The binder covers a mostly helical surface of Protein C10 from Endopterygota, where methionines, leucines and aromatic side chains lie among charged and polar ones. It is an 89-residue minibinder that meets this surface mainly through helices 1 and 4 and its C-terminal tail.

Target sequence: MNNDTAKQILIDIIRTVNQPENSKKLSEAKASAGKEMLLMMQHVFPLVMQLQTEVIKSYGFSGNREGLVQFSQLIRELEREDVEIARLRSQIRAIYLPPIAINTTNDILI

Starting binder sequence: SKEKARELERIVDGLRPVIKKVRERLKRGGSDDPSEEIKRAIVSLLIKAGEVLPDDEELKRHLRRIRERGRSKALIVAAVLSVFEMVIV

In silico complex, binder last:
Amino acid sequence: MNNDTAKQILIDIIRTVNQPENSKKLSEAKASAGKEMLLMMQHVFPLVMQLQTEVIKSYGFSGNREGLVQFSQLIRELEREDVEIARLRSQIRAIYLPPIAINTTNDILI
Amino acid sequence: SKEKARELERIVDGLRPVIKKVRERLKRGGSDDPSEEIKRAIVSLLIKAGEVLPDDEELKRHLRRIRERGRSKALIVAAVLSVFEMVIV
């Protein structure tokens, strides 16, 4: 998969999450989780994973969590050398993570 | 590779019921700080994730901090998030 195709898939993920029915479901899941990261992982992440899985299926990945893991690992490899891929992934992470949690890789507590 | 993807999926699936136990304790008015038994189970799964992707510096850093500073909720949450980000874009 080349970088241009990777960018197309990431853009389609953003568009899919922003569709009104999906955005409403996501907002409801976030309201159920409140500010607790472990609850976000339980209520929000499965919805986001399902939406991402449906998008990548149309590009030839397996339409399951195995396919999503393979895609995710490829994106993590590509973003090291492609600033636009890194920017798109960061935009996607902002959809399902609060701003403080985006910096959880630093040494500080959530 | 497909084998790594399957192993990571199994690790994430193993984390879900353990995390659910934390939520259930919170619903009963308990602390959302996992018990030491739950913390050990999570750390065991995180170590397996590190073995699947030995070159992941972020996860290695989180695991090192847990080893050096103990199994606080915040350090465990940071490491669990790092593993979920391996399986979610």

The structures and binding effects described here may be plausible, but all were computed rather than measured. Each candidate was made from the working design, meaning the best one so far, and compared with it. Edits carried forward only where stated.

## Candidate 1: K20Q+R61S

K20Q+R61S scored level with the starting design. On binder helix 1, K20 had rested against target Q42, which the glutamine only grazed. On helix 3, serine gave up R61's faint contact with target T105 and D107. Neither positive charge appeared to contribute much.

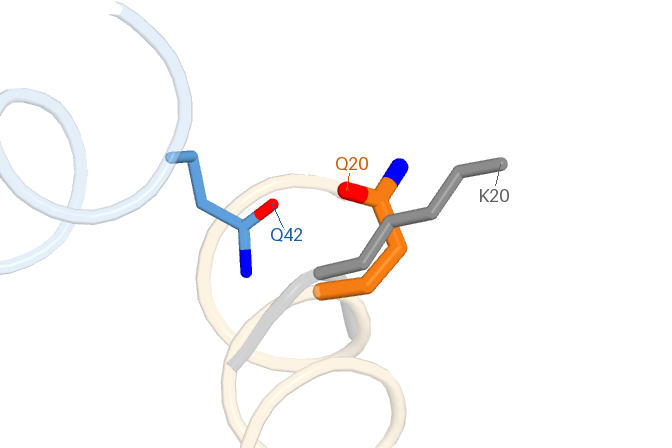
K20Q beside target Q42, with the old side chain in gray, the new one in orange and the target in blue. Here and below, any dashes link polar atoms that lie close in one sampled model; the text follows the consensus of the predictions, so the two can differ.

## Candidate 2: L53N+S82D

L53N+S82D was a poorer predicted binder. The binder's loop residue L53 had only brushed target Q73, as S82 on helix 4 had target R76, yet the variant could not be placed reliably. Such light contacts do not explain the loss, though either edit might have unsettled the binder's own fold.

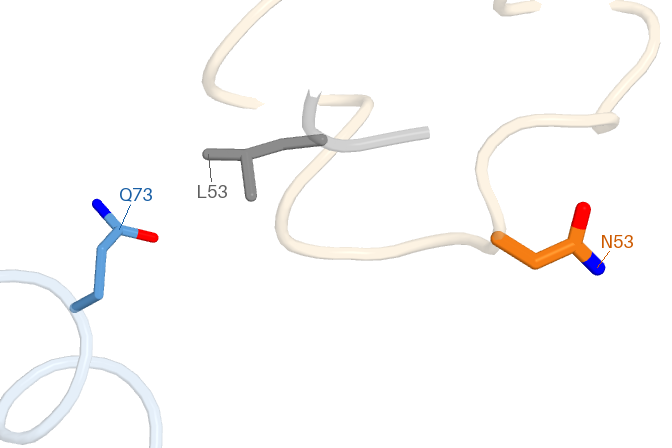
L53N near target Q73, with the variant laid onto the working design's pose.

## Candidate 3: D13E+I19M

D13E+I19M, both on helix 1, left predicted binding about the same. Glutamate preserved the salt bridge to target R65, suggesting that either acid could reach it. I19 had leaned on target L38, whereas methionine only skimmed L38 and M41. The binder's R23 also lost its hydrogen bond to target H43, at no evident cost.

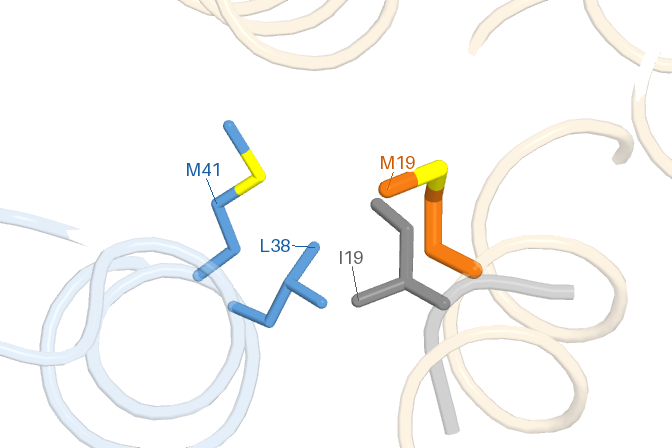
I19M with target L38 and M41.

## Candidate 4: R65N

R65N, on the binder's helix 3, was predicted to be tolerated, with no gain. The arginine had made glancing contact with target N106, and asparagine found no lasting partner. With small gains and losses elsewhere, this looked like a peripheral position.

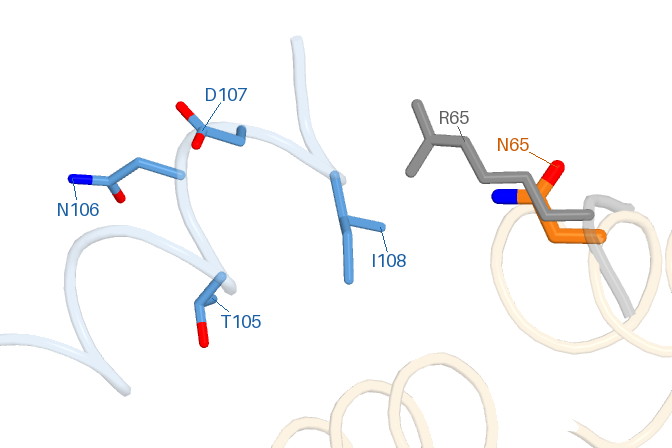
The binder's R65N near target T105, N106, D107 and I108.

## Candidate 5: M86E+I88L

M86E+I88L was predicted to bind far worse. In the binder's tail, I88 had nestled among target F45, V48, M49 and Y96, while M86 on helix 4 had a backbone hydrogen bond with target Q73. The variant had no dependable binding pose. Leucine's different branching may have suited the pocket poorly, or the new acid may have disturbed the helix end, but the pair could not separate these effects.

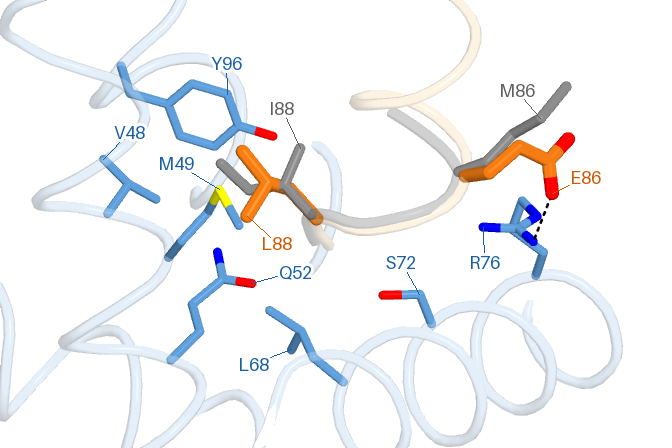
I88L and M86E among target V48, M49, S72, R76 and Y96.

## Candidate 6: V77L

V77L made little difference to predicted binding. Valine on helix 4 had contacted target M37 and L38, and leucine kept only L38. Binder I19 gained contact with target Q42, while binder K73 lost its salt bridge to target E36. The patch seemed to accept either aliphatic side chain.

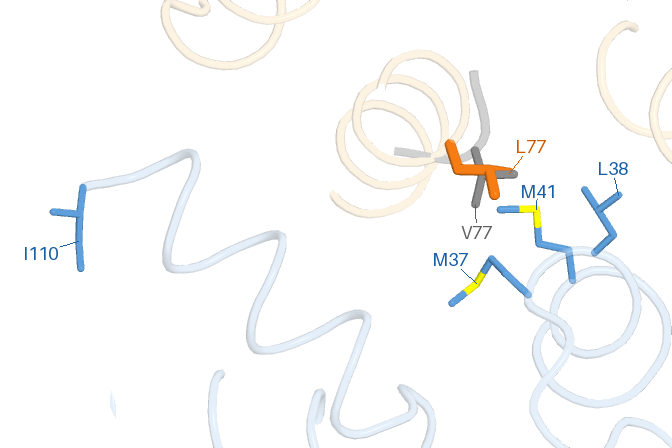
V77L with target M37, L38, M41 and I110.

## Candidate 7: S1T+L8K

S1T+L8K scored far below the working design. The binder's N-terminal S1 had scarcely reached target Q70, whereas L8 on helix 1 had sat against target V69. No trustworthy pose emerged afterward. Putting a charge in a hydrophobic position seemed a likelier cause than the mild terminal edit, although neither was tested alone.

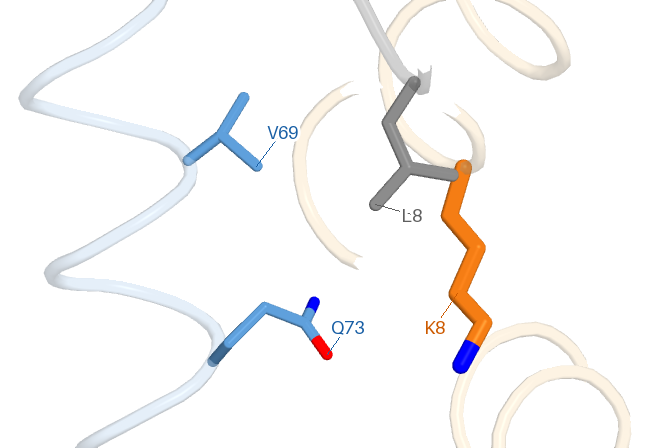
L8K near target V69 and Q73, with the variant superimposed on the working design's pose.

## Candidate 8: K2E+R6I

K2E+R6I was predicted to be neutral. On helix 1, isoleucine stayed against target E66 but could not keep R6's salt bridge, and E2 brought a negative charge near that same acid. Binder I88 gained a backbone hydrogen bond with target S72. Charge pairing with E66 was apparently dispensable.

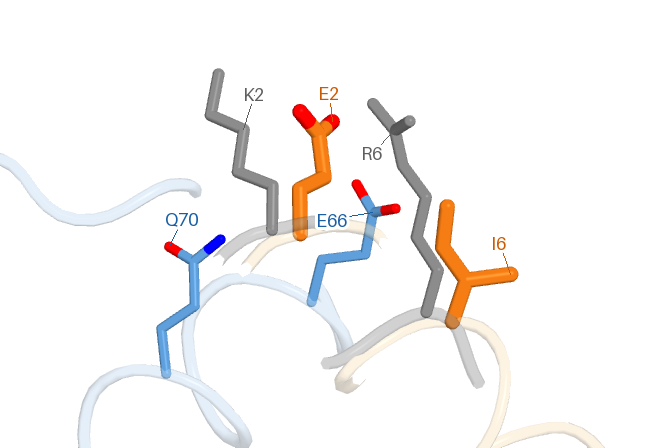
K2E and R6I beside target E66 and Q70.

## Candidate 9: L81T+F84V

L81T+F84V was predicted to weaken binding. Both original residues, a turn apart on helix 4, had covered target M41 and F45, and the variant's placement was uncertain. Smaller side chains probably covered this hydrophobic patch less well, and both replacements are beta-branched, which helices tend to disfavor.

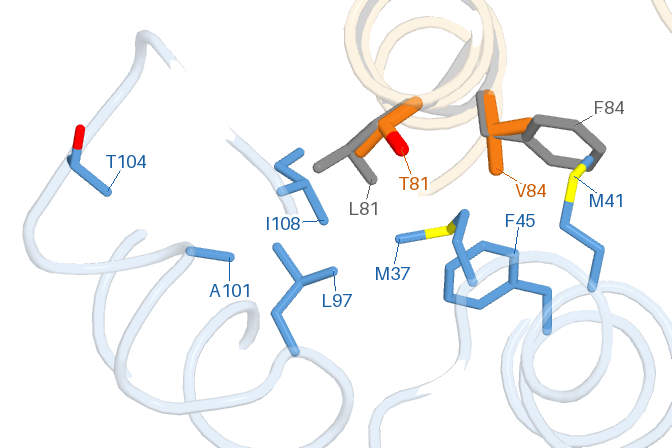
L81T and F84V facing target M37, M41, F45 and L97.

## Candidate 10: L8F

L8F alone gave a much poorer predicted binder. Leucine had touched target V69, but with phenylalanine the complex could not be modelled with confidence. Taken with the lysine variant, this suggested that binder position 8 needed leucine's size and shape as well as its hydrophobicity, perhaps to seat helix 1 within the binder.

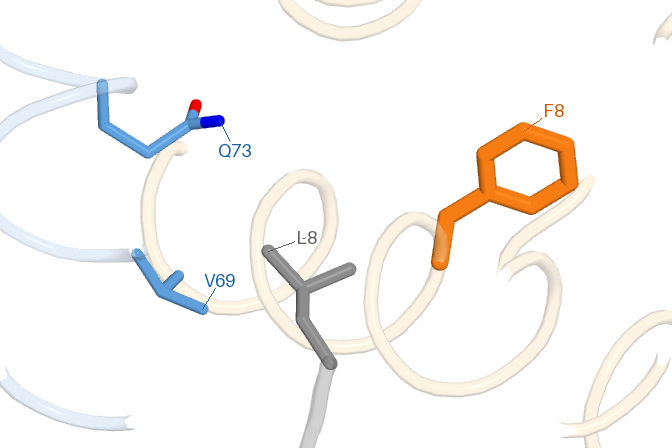
L8F near target V69 and Q73, with the variant overlaid on the working design's pose.

## Candidate 11: E9L

E9L was predicted to strengthen binding greatly and became the working design. Glutamate on helix 1 had lain along target R65 and formed a salt bridge with it. Leucine gave up the bridge but contacted target R65, E66 and V69, while binder L8 left V69 and I88 gained a backbone hydrogen bond with target S72.

Charged side chains have nonpolar stems, and covering those along with a valine was plausibly worth more than an ion pair competing with water.

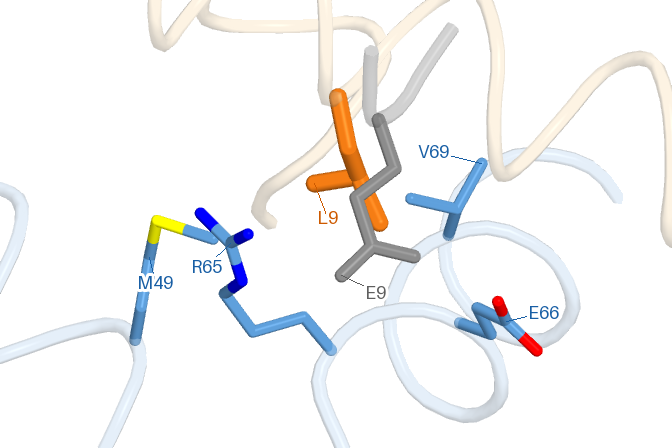
E9L with target M49, R65, E66 and V69.

## Candidate 12: V89I

V89I scored below the new working design. At the binder's C-terminus, isoleucine retained valine's backbone hydrogen bonds with target Q52 and Y96 and its contacts with Q52, F71 and S72, and also reached I75 and I92. However, binder I88 lost its backbone bond with target S72. The extra bulk may have nudged the tail out of position despite the added contacts.

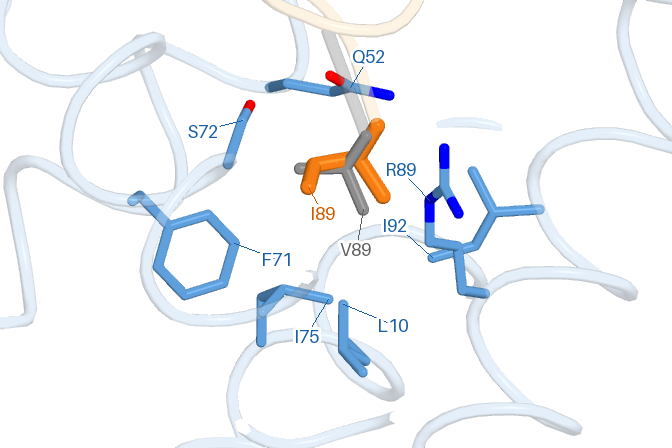
V89I among target Q52, F71, S72, I75 and I92.

## Candidate 13: L75W

With L75W, predicted binding was essentially unchanged. Leucine on helix 4 had met I108 in the target's C-terminal loop, whereas tryptophan made no consistent target contact. That loop contact therefore seemed to matter little.

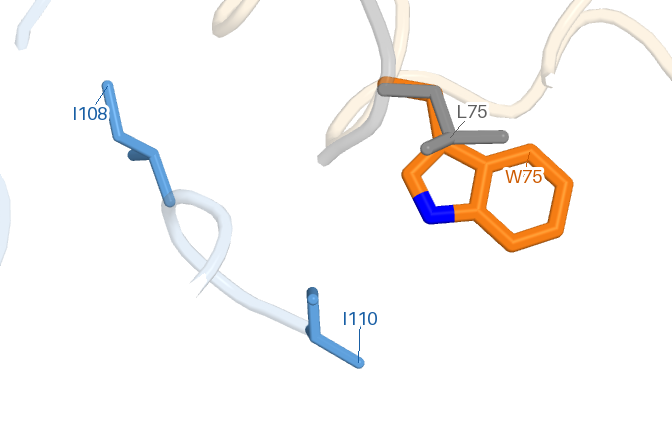
L75W near target I108 and I110.

## Candidate 14: A5D+L9M

A5D+L9M was predicted to be severely damaging. On helix 1, A5 had contacted target E66 and V69, and aspartate kept only V69. Methionine kept E66 but lost leucine's contacts with R65 and V69. An acid against a valine and near a glutamate could be costly, as could a more flexible side chain at position 9, so either edit might have been responsible.

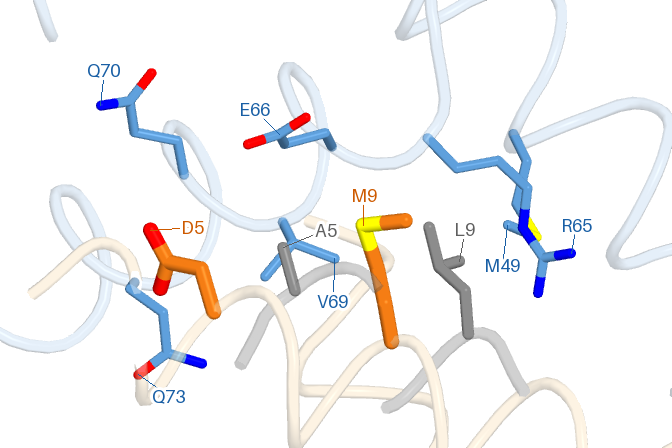
L9M and A5D with target R65, E66, V69 and Q70.

## Candidate 15: V22Y+M86K

V22Y+M86K was a better predicted binder, and both edits joined the working design. On helix 1, V22 had hardly reached target L38. Tyrosine spanned the gap, lying against target E36, L38 and L39 and hydrogen bonding to E36.

On helix 4, lysine kept the backbone hydrogen bond with target Q73 and added one with S72, though its charge sat near target R76. The tyrosine offered the simpler explanation, but neither edit was isolated.

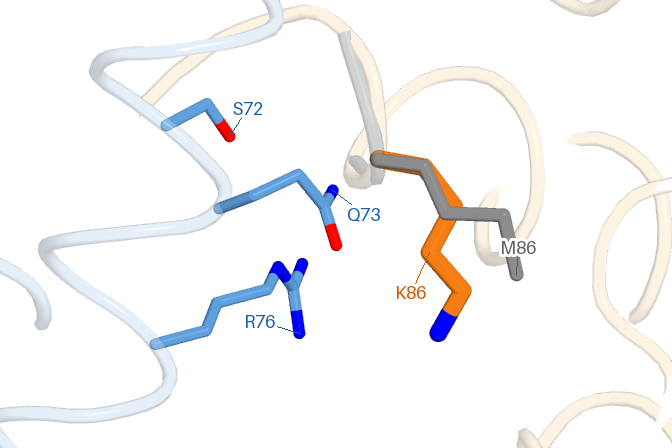
M86K beside target S72, Q73 and R76.

## Candidate 16: R23E+D32K

R23E+D32K was predicted to bind better, and both edits were carried forward. Despite the charge reversal, E23 on helix 1 kept arginine's contacts with target L39 and H43, including a hydrogen bond to H43. In a binder loop, D32 had been close to the similarly charged target E36, which lysine touched only lightly.

Relief of that repulsion may have helped, although the credit belongs to the pair. The binder's tail also regained contact between I88 and target V48, and a backbone bond between V89 and target Y96.

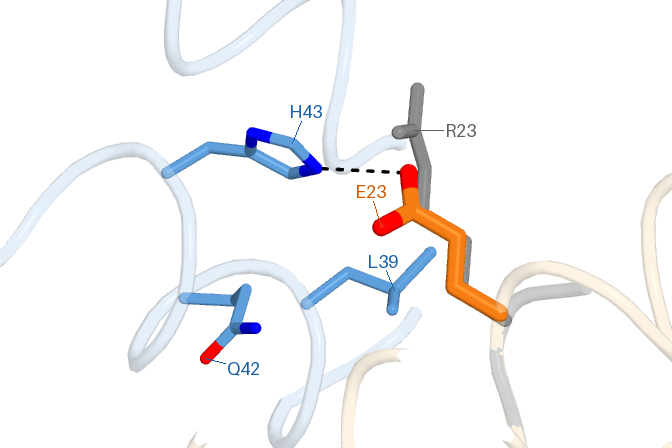
R23E with target L39, Q42 and H43.

## Candidate 17: V80Y+I88H

V80Y+I88H scored about even with the working design and was not kept. On helix 4, tyrosine extended valine's contacts with target L38 and M41 to M37 and hydrogen bonded to the backbone there. Histidine occupied I88's pocket, adding contact with target L68 and a hydrogen bond to Y96. Binder R16 lost its hold on target M41 and P46, and L81 left M41, which may have offset the gains.

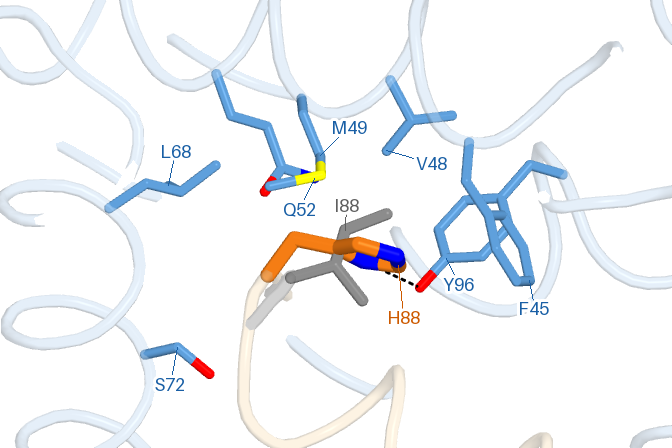
I88H among target F45, V48, M49, L68 and Y96.

## The resulting design

The best design overall was candidate 16, carrying E9L+V22Y+R23E+D32K+M86K. It was predicted to bind far better than the start, with a confidently modelled interface.

Final binder sequence: SKEKARELLRIVDGLRPVIKKYEERLKRGGSKDPSEEIKRAIVSLLIKAGEVLPDDEELKRHLRRIRERGRSKALIVAAVLSVFEKVIV

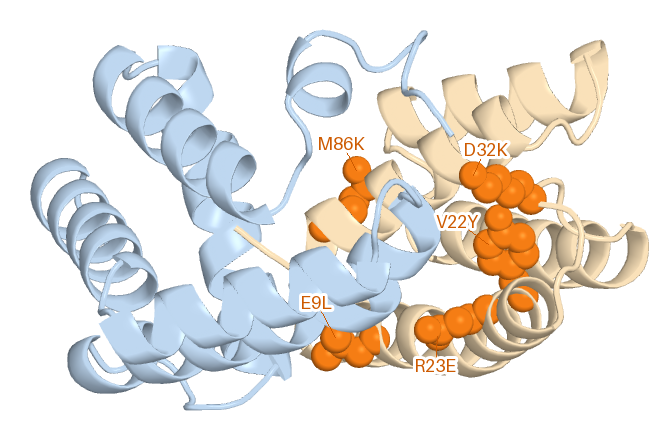
The whole final complex, with the target in pale blue, the binder in pale orange and side chains that differ from the start as orange spheres.

## What this target wants

On binder helix 1, the predictions favored leucine at position 9 against target R65, E66 and V69, the only improvement traced to a single edit, with alanine retained at 5 and leucine at 8. Near target E36, L38 and L39, they favored tyrosine at binder position 22 and lysine over aspartate at 32, although these arrived with M86K and R23E, respectively.

On helix 4 and the tail, they favored large hydrophobic side chains at 81 and 84 over target M41 and F45. Binder position 88 filled the pocket lined by target F45, V48, M49 and Y96, where isoleucine served and histidine was tolerated alongside V80Y. Valine suited position 89, with the tail's backbone bonded to target Q52, S72 and Y96.

The predictions argued against extra bulk at binder positions 8 and 89, and against S1T+L8K, A5D+L9M, L53N+S82D, L81T+F84V and M86E+I88L. Edits at binder positions 2, 6, 20, 61, 65 and 75 changed little. Overall, a close fit appeared to matter more to predicted binding than keeping every salt bridge or simply adding contacts.